The target is the UPF0235 protein LA_1736 from Leptospira interrogans serogroup Icterohaemorrhagiae serovar Lai: MKFTVYVKPNSKKVFFRKEEDGVLTIAVREPALEGKANEAVIESISKEMKVPKSKIRILSGQKNKKKIIEIDL

The starting binder is a nanobody of 124 residues: EVQLVESGGGLVQPGGSLRLSCAASGFTIKQWWMSWVRQAPGKGLEWIGRINLAGNTDYNPSLKSLVTISRDNSKNTLYLQMNSLRAEDTATYYCAKVSYFDWGDNPLDGIDYWGQGTTVTVSS

In silico complex, binder last:
Amino acid sequence: MKFTVYVKPNSKKVFFRKEEDGVLTIAVREPALEGKANEAVIESISKEMKVPKSKIRILSGQKNKKKIIEIDL
Amino acid sequence: EVQLVESGGGLVQPGGSLRLSCAASGFTIKQWWMSWVRQAPGKGLEWIGRINLAGNTDYNPSLKSLVTISRDNSKNTLYLQMNSLRAEDTATYYCAKVSYFDWGDNPLDGIDYWGQGTTVTVSS
Repeated sequence: MKFTVYVKPNSKKVFFRKEEDGVLTIAVREPALEGKANEAVIESISKEMKVPKSKIRILSGQKNKKKIIEIDL
Repeated sequence: EVQLVESGGGLVQPGGSLRLSCAASGFTIKQWWMSWVRQAPGKGLEWIGRINLAGNTDYNPSLKSLVTISRDNSKNTLYLQMNSLRAEDTATYYCAKVSYFDWGDNPLDGIDYWGQGTTVTVSS
């Protein structure tokens, strides 16, 4: 299962929002520095979806706020 | 047009079991969080549980032993299995489409669409 994800770093609140256009907004507390936000996004998906981190991959957009993420179900 | 249509409610004896259905149209249920919520007569809304995008579930701890949420993605249908029913489980049961989730204490936040409800009466 693949998602277009918009990452909101430096957020006071961790949340998920599914937009009507299909984009999944994921807010994390971590900054967009050296993969810290990417790790926090993977952790948040793992916790919310109850799936291991090993099944979650960033397919594109490693350095961009807009990413394609795959969850291997 | 988004529609959620609950069914399967009715009269059931204490200790009995019932499976409620929620037929969804206008969206694909596997792409959204889906919740079950109930309201007993004269009471507030009570969250029952949620199924996430991966198909995994989370439940109200007070109801966890009594309920199971499942879905059939090929039928675009959500289910609520209820067992060991008691008179206090008498309520209108709603399915709901959820577009927002955080880790706060209000699991009713983020519901953007509700069904019309189906009524369950548990009586001797």

Residues are numbered sequentially along each chain, not by an antibody scheme. Every structure and outcome here comes from computational prediction, with nothing measured in a lab.

The site spans two neighboring parts of the target. One is a strand and the loop leading into it, from K13 to K18, where F15 and F16 lie among the positive charges of K13, R17 and K18. The other is the end of a helix, with K47, E48 and M49 followed by K50 in a loop. The target's F3, L24 and L73 add hydrophobic surface.

The binder's CDR3 runs along the strand, pairing backbone to backbone, while CDR2 meets the helix end. CDR1 touches the target's K18 and reaches across to F16, L24 and E48. Each variant is made from the best design so far, called the template, and is compared with it.

Q31D+Y100E+F101I is expected to enhance affinity greatly. In CDR1, D31 keeps the backbone hydrogen bond that glutamine makes to the target's K18. In CDR3, Y100 lies against the target's F15 and R17, whereas E100 rests on R17 alone. Like the phenylalanine it replaces, I101 pairs with the backbone of the target's F16 and touches E48. Elsewhere, the binder's W103 gains a hydrogen bond to E48 and its D58 meets K50.

Adding acidic side chains beside a basic strand plausibly helps, though this variant cannot divide the credit among its substitutions. All three go forward in the new template.

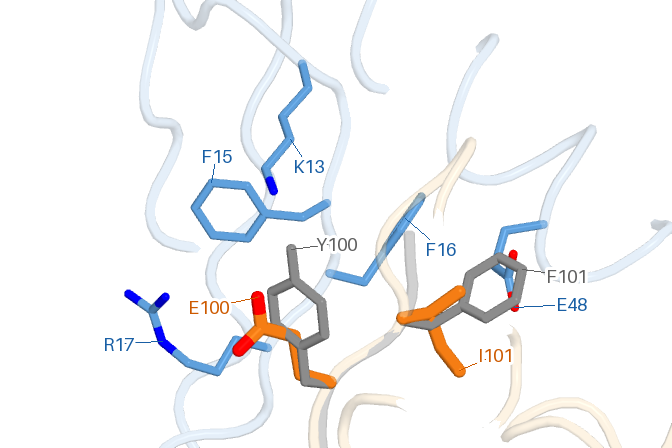
F101I and Y100E near the target's K13, F15, F16, R17 and E48, with old side chains in gray, new ones in orange and target residues in blue. Throughout, dashed lines are the polar contacts of just the one model drawn; a bond that most other predictions lack is treated as absent in the text.

With N52W in CDR2, predicted binding is far weaker. The template's asparagine sits against the target's M49 and forms hydrogen bonds to the backbone of E48 and M49. The end of a helix typically exposes backbone carbonyls, and a small amide is well suited to meet them. Tryptophan is probably too large and lacks the geometry for those bonds, but the variant has no reliable modelled placement in which to check this. N52 stays.

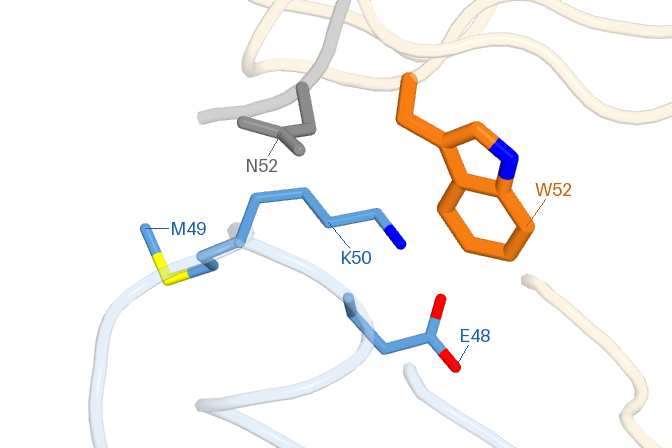
N52W beside the target's E48, M49 and K50.

D31A makes a poorer predicted binder. The hydrogen bond to the target's K18 survives, since it comes from the binder's backbone. Other contacts shift in both directions: the binder's E100 gains a salt bridge to K13, for example, while its W33 leaves L24, L53 leaves F3 and N52 loses its bond to M49. A reasonable inference is that the negative charge of D31 is useful near K18 even without a direct salt bridge. The template keeps its aspartate.

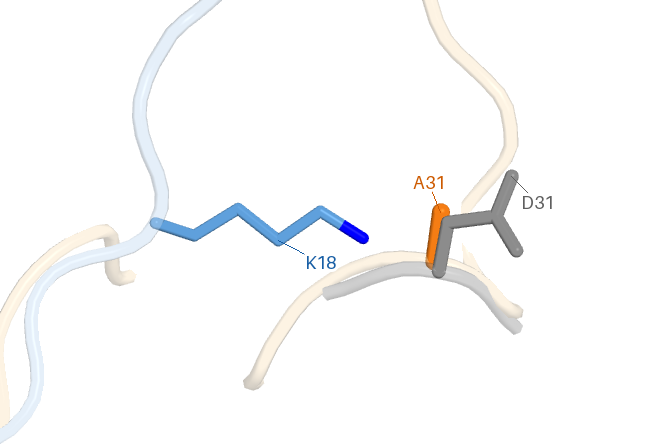
D31A next to the target's K18.

Reversing a CDR3 charge with E100K is predicted to diminish binding sharply. Glutamate lies against the target's R17, and lysine touches both R17 and F15, so the side chain has not lost its place at the interface. It does, however, bring a positive charge up to an arginine, and repulsion is the likely cost. The binder also gives up hydrophobic contacts with the target's F3, L24 and L73, although CDR1 picks up others. E100 is retained.

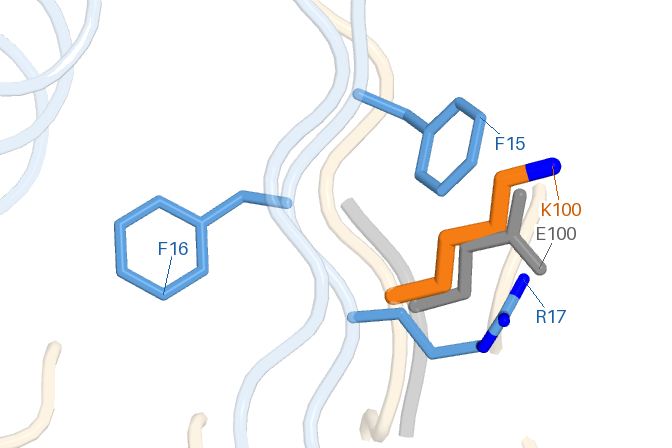
E100K with the target's F15, F16 and R17.

D102G, further along CDR3, leaves predicted affinity about the same. Aspartate forms a salt bridge with the target's K13 and leans on F15, while glycine only grazes V14 and F15. The binder's W103 also loses its hydrogen bond to E48. These losses look costly, and the contacts do not explain why they are tolerated. One possibility is that a salt bridge to a flexible loop lysine offers little over leaving both charges in water. The template is unchanged.

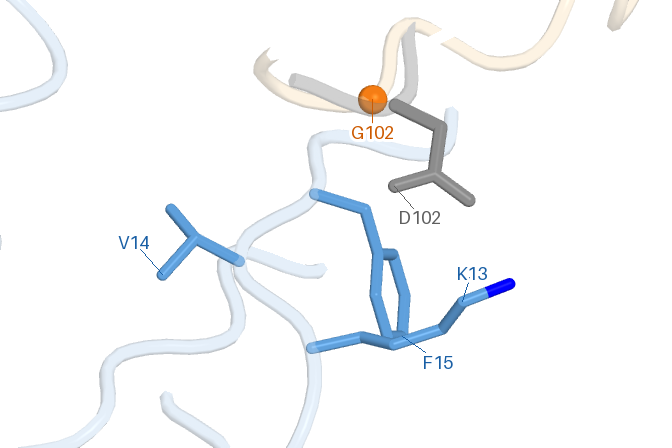
D102G alongside the target's K13, V14 and F15.

Predicted binding is slightly stronger with D105S. This CDR3 aspartate also forms a salt bridge with the target's K13, and the serine that replaces it has no lasting contact with the target. Meanwhile the binder's W33 gains contact with M49, and its D58 and D102 pack less against K50 and K13, respectively. The small benefit may come from the loops settling differently, and it suggests again that pairing a charge with K13 is worth little. S105 joins the template.

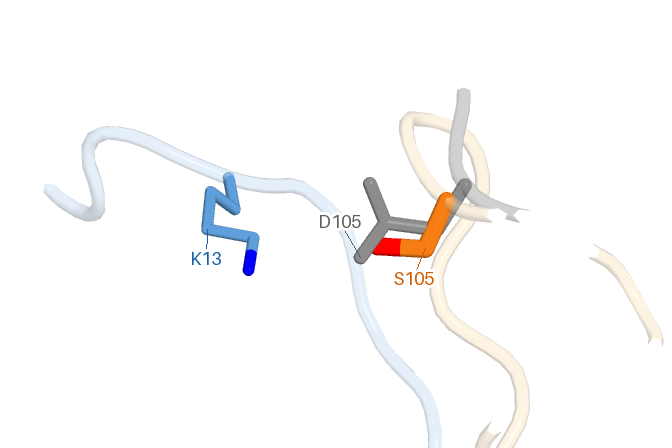
D105S and the target's K13.

W32Y in CDR1 gives a slightly better predicted binder. Both rings rest against the target's K18, whose long aliphatic stem is a good partner for an aromatic face. The difference appears next door, where the binder's W33 now packs against E48. The smaller ring may give its neighbor more freedom to settle against the helix. Y32 is carried forward.

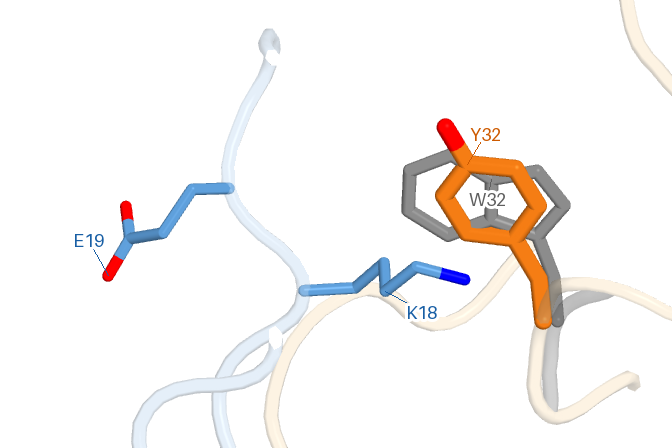
W32Y near the target's K18 and E19.

W103S in CDR3 is expected to reduce affinity. Tryptophan bridges the two parts of the site, touching the target's V14 and F16 on one side and S44, K47 and E48 on the other, with a hydrogen bond to E48. Serine keeps the backbone pairing and contact with V14 but reaches none of the rest. Packing along the target's F15, F16 and R17 loosens too. The large ring probably both covers surface and steadies the loop, and it remains in the template.

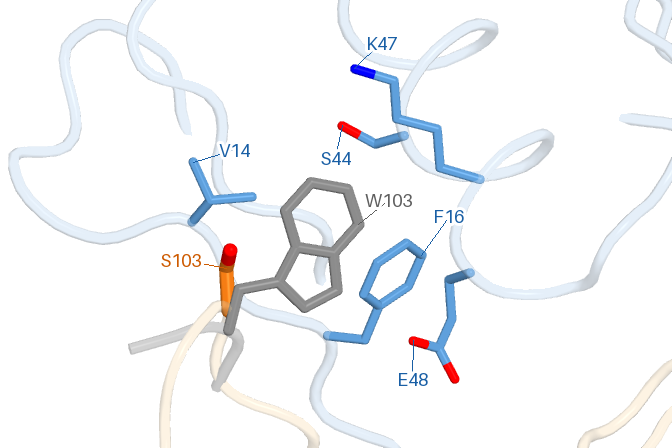
W103S among the target's V14, F16, S44, K47 and E48.

Y32Q has no appreciable effect on predicted binding. Tyrosine lies against the target's K18, whereas glutamine only brushes it, and the binder's E100 loses its packing against R17. An aromatic ring at position 32 therefore seems optional. That fits the idea that the small gain from W32Y owes more to shedding bulk than to any special property of tyrosine. With nothing gained, Y32 stays.

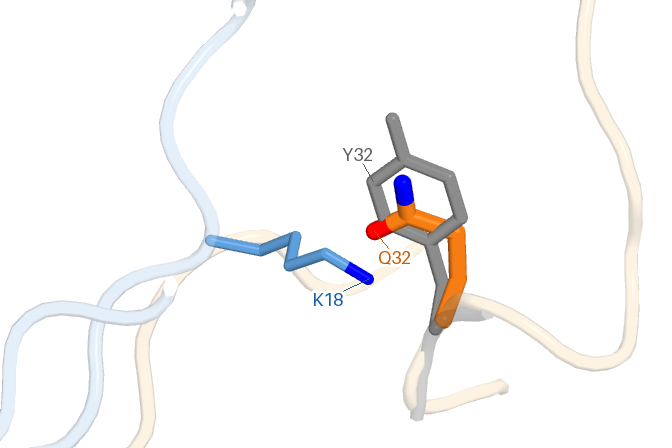
Y32Q beside the target's K18.

W33K, one position along in CDR1, is a much poorer predicted binder. In the template, this tryptophan nestles among the target's F16, L24, E48 and M49 and donates a hydrogen bond to E48. Lysine might seem a natural partner for that glutamate, but it offers no broad ring to cover the hydrophobic residues around it, and burying its charge would be costly. This reading rests on the template's contacts, because the variant cannot be placed on the target with confidence. W33 is kept.

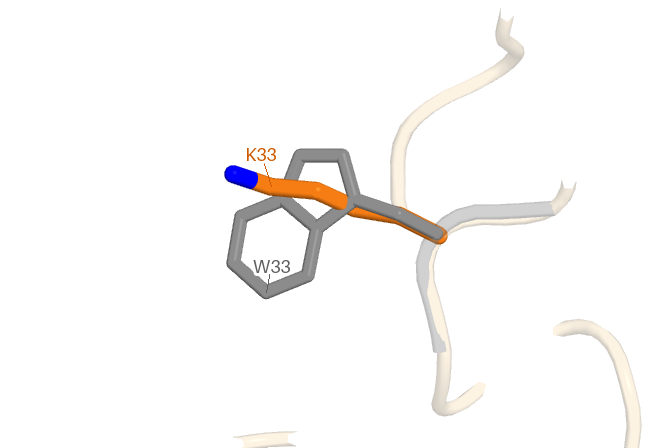
W33K, with the old binder laid onto the new pose and no target residue drawn.

With D31E, expected affinity is essentially unchanged. The backbone hydrogen bond to the target's K18 persists and no other contact moves. Since glutamate can stand in for aspartate while alanine falls short, the position appears to favor a negative charge without being particular about side-chain length. The template continues with D31.

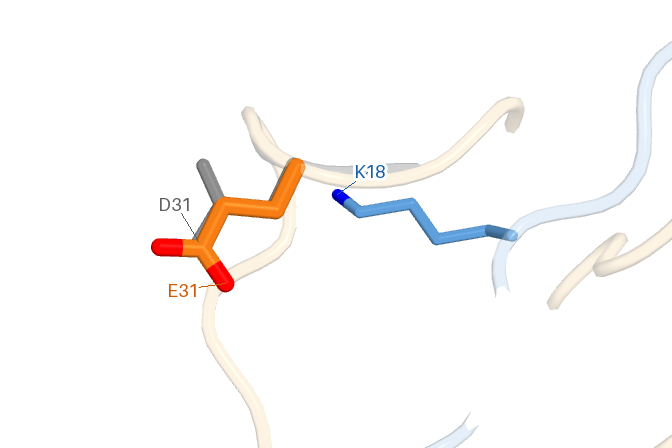
D31E with the target's K18.

The CDR3 combination I101Y+D102G+W103S is predicted to diminish binding severely. In the template, these residues pair with the backbone of the target's F16 and V14, form a salt bridge to K13 and reach over to the helix. The variant's placement is too uncertain to say what survives. D102G alone is neutral on an earlier template and W103S alone is harmful, so the larger drop could reflect a poor fit for tyrosine, the cost of stripping adjacent side chains together, or both. None of the three is adopted.

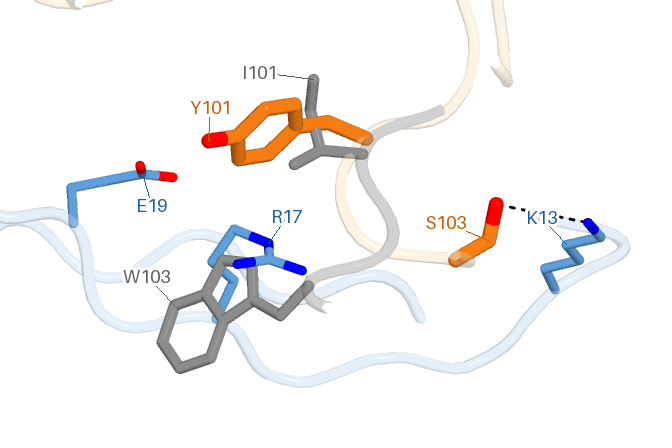
W103S and I101Y, with the old binder laid onto the new pose, near the target's K13, R17 and E19.

Another CDR3 combination, S99L+D102E+W103S, leaves predicted binding about level with the template. L99 preserves serine's backbone pairing with the target's K18. E102 touches K13 and F15 without aspartate's salt bridge. S103 again holds only V14, giving up tryptophan's contacts with F16 and the helix. The binder's E100 gains contact with F15, while its I101 stops packing against F16.

Since W103S is harmful alone, one or both of its companions apparently compensate, although the contacts do not show how. The template stays as it is.

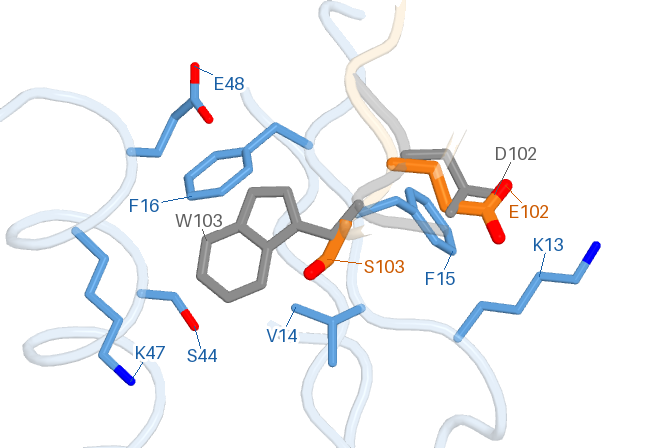
W103S and D102E with the target's K13, V14, F15, F16, S44, K47 and E48.

N52L in CDR2 is expected to reduce affinity by a wide margin. Leucine is close to asparagine in size and still touches the target's M49, but its side chain cannot form hydrogen bonds to the backbone of E48 and M49. The binder's nearby N56 also loses its hold on K50, and new contacts elsewhere do not make up the difference. Taken with N52W, this points to the loss of the amide's hydrogen bonds as the shared problem, beyond any effect of bulk. Asparagine is retained.

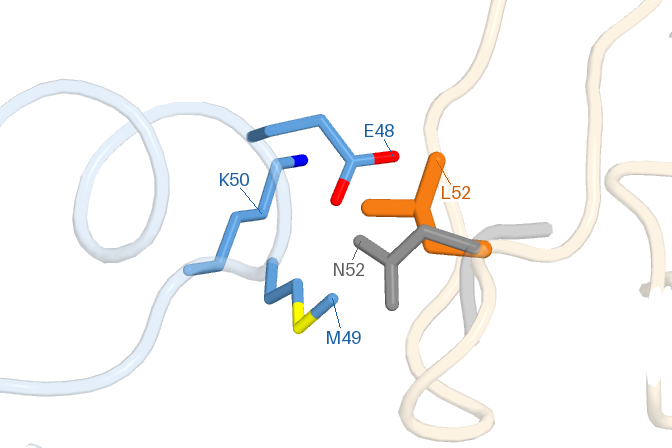
N52L at the target's E48, M49 and K50.

Predicted binding is far weaker with I101A. Isoleucine sits in the middle of the CDR3 stretch that follows the target's strand, where it pairs with the backbone of F16 and packs against that residue. Alanine could in principle make the same backbone bond, yet the variant has no dependable modelled arrangement on the target. A larger hydrophobic side chain probably fills space and shelters the pairing, and both isoleucine and the starting phenylalanine favor an extended backbone more than alanine does. I101 stays.

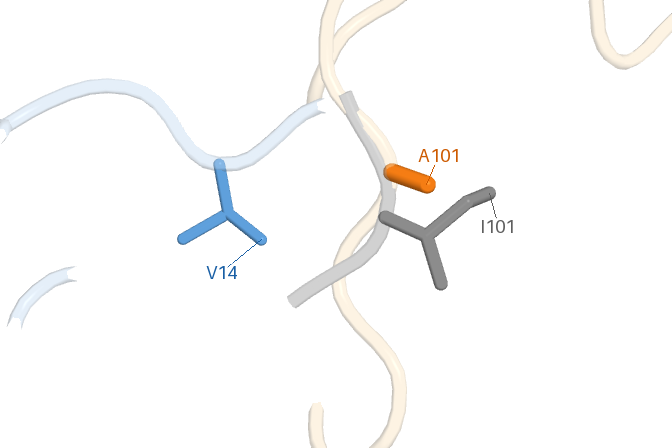
I101A, with the old binder laid onto the new pose and the target's V14 shown.

The best design of the series carries Q31D+W32Y+Y100E+F101I+D105S: EVQLVESGGGLVQPGGSLRLSCAASGFTIKDYWMSWVRQAPGKGLEWIGRINLAGNTDYNPSLKSLVTISRDNSKNTLYLQMNSLRAEDTATYYCAKVSEIDWGSNPLDGIDYWGQGTTVTVSS

Its predicted binding is far stronger than that of the starting nanobody, and its interface is modelled with confidence. The large step comes from Q31D+Y100E+F101I, with slight additions from D105S and W32Y. In this complex, the binder's E100 forms a salt bridge with the target's R17, and its D58 forms one with K50 while sitting close to the like charge of E48.

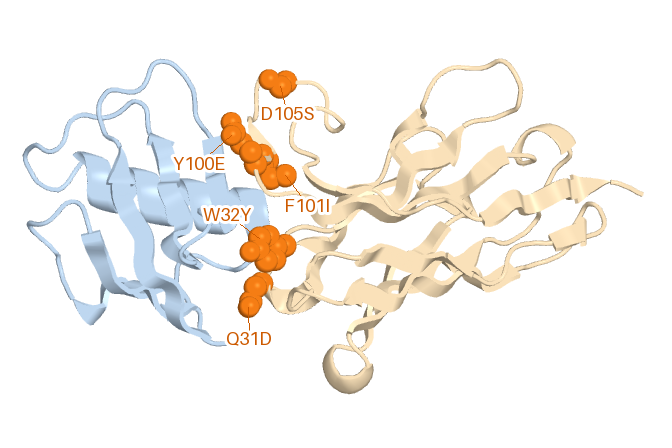
The whole final complex, with the target in pale blue, the binder in pale orange and the side chains that differ from the start as orange spheres.

Against this target, the predictions favor a binder that pairs with the backbone from V14 to K18 while also holding the helix end. On the binder, that calls for tryptophan at 33 to cover the target's F16, L24 and M49, asparagine at 52 to bond with the helix backbone, and a substantial hydrophobic residue such as isoleucine at 101. Tryptophan at 103 is favored for spanning strand and helix, although its loss is tolerated in the company of S99L+D102E.

Negative charge is favored at binder position 100, beside the target's R17, and at 31, near K18, where either acid serves. Salt bridges to the target's K13 appear individually dispensable, which leaves room to vary binder positions 102 and 105, and position 32 does not need a ring. The changes to avoid, as predicted, are a positive charge at 33 or 100, a hydrophobic replacement at 52, and trimming 31 or 101 to alanine.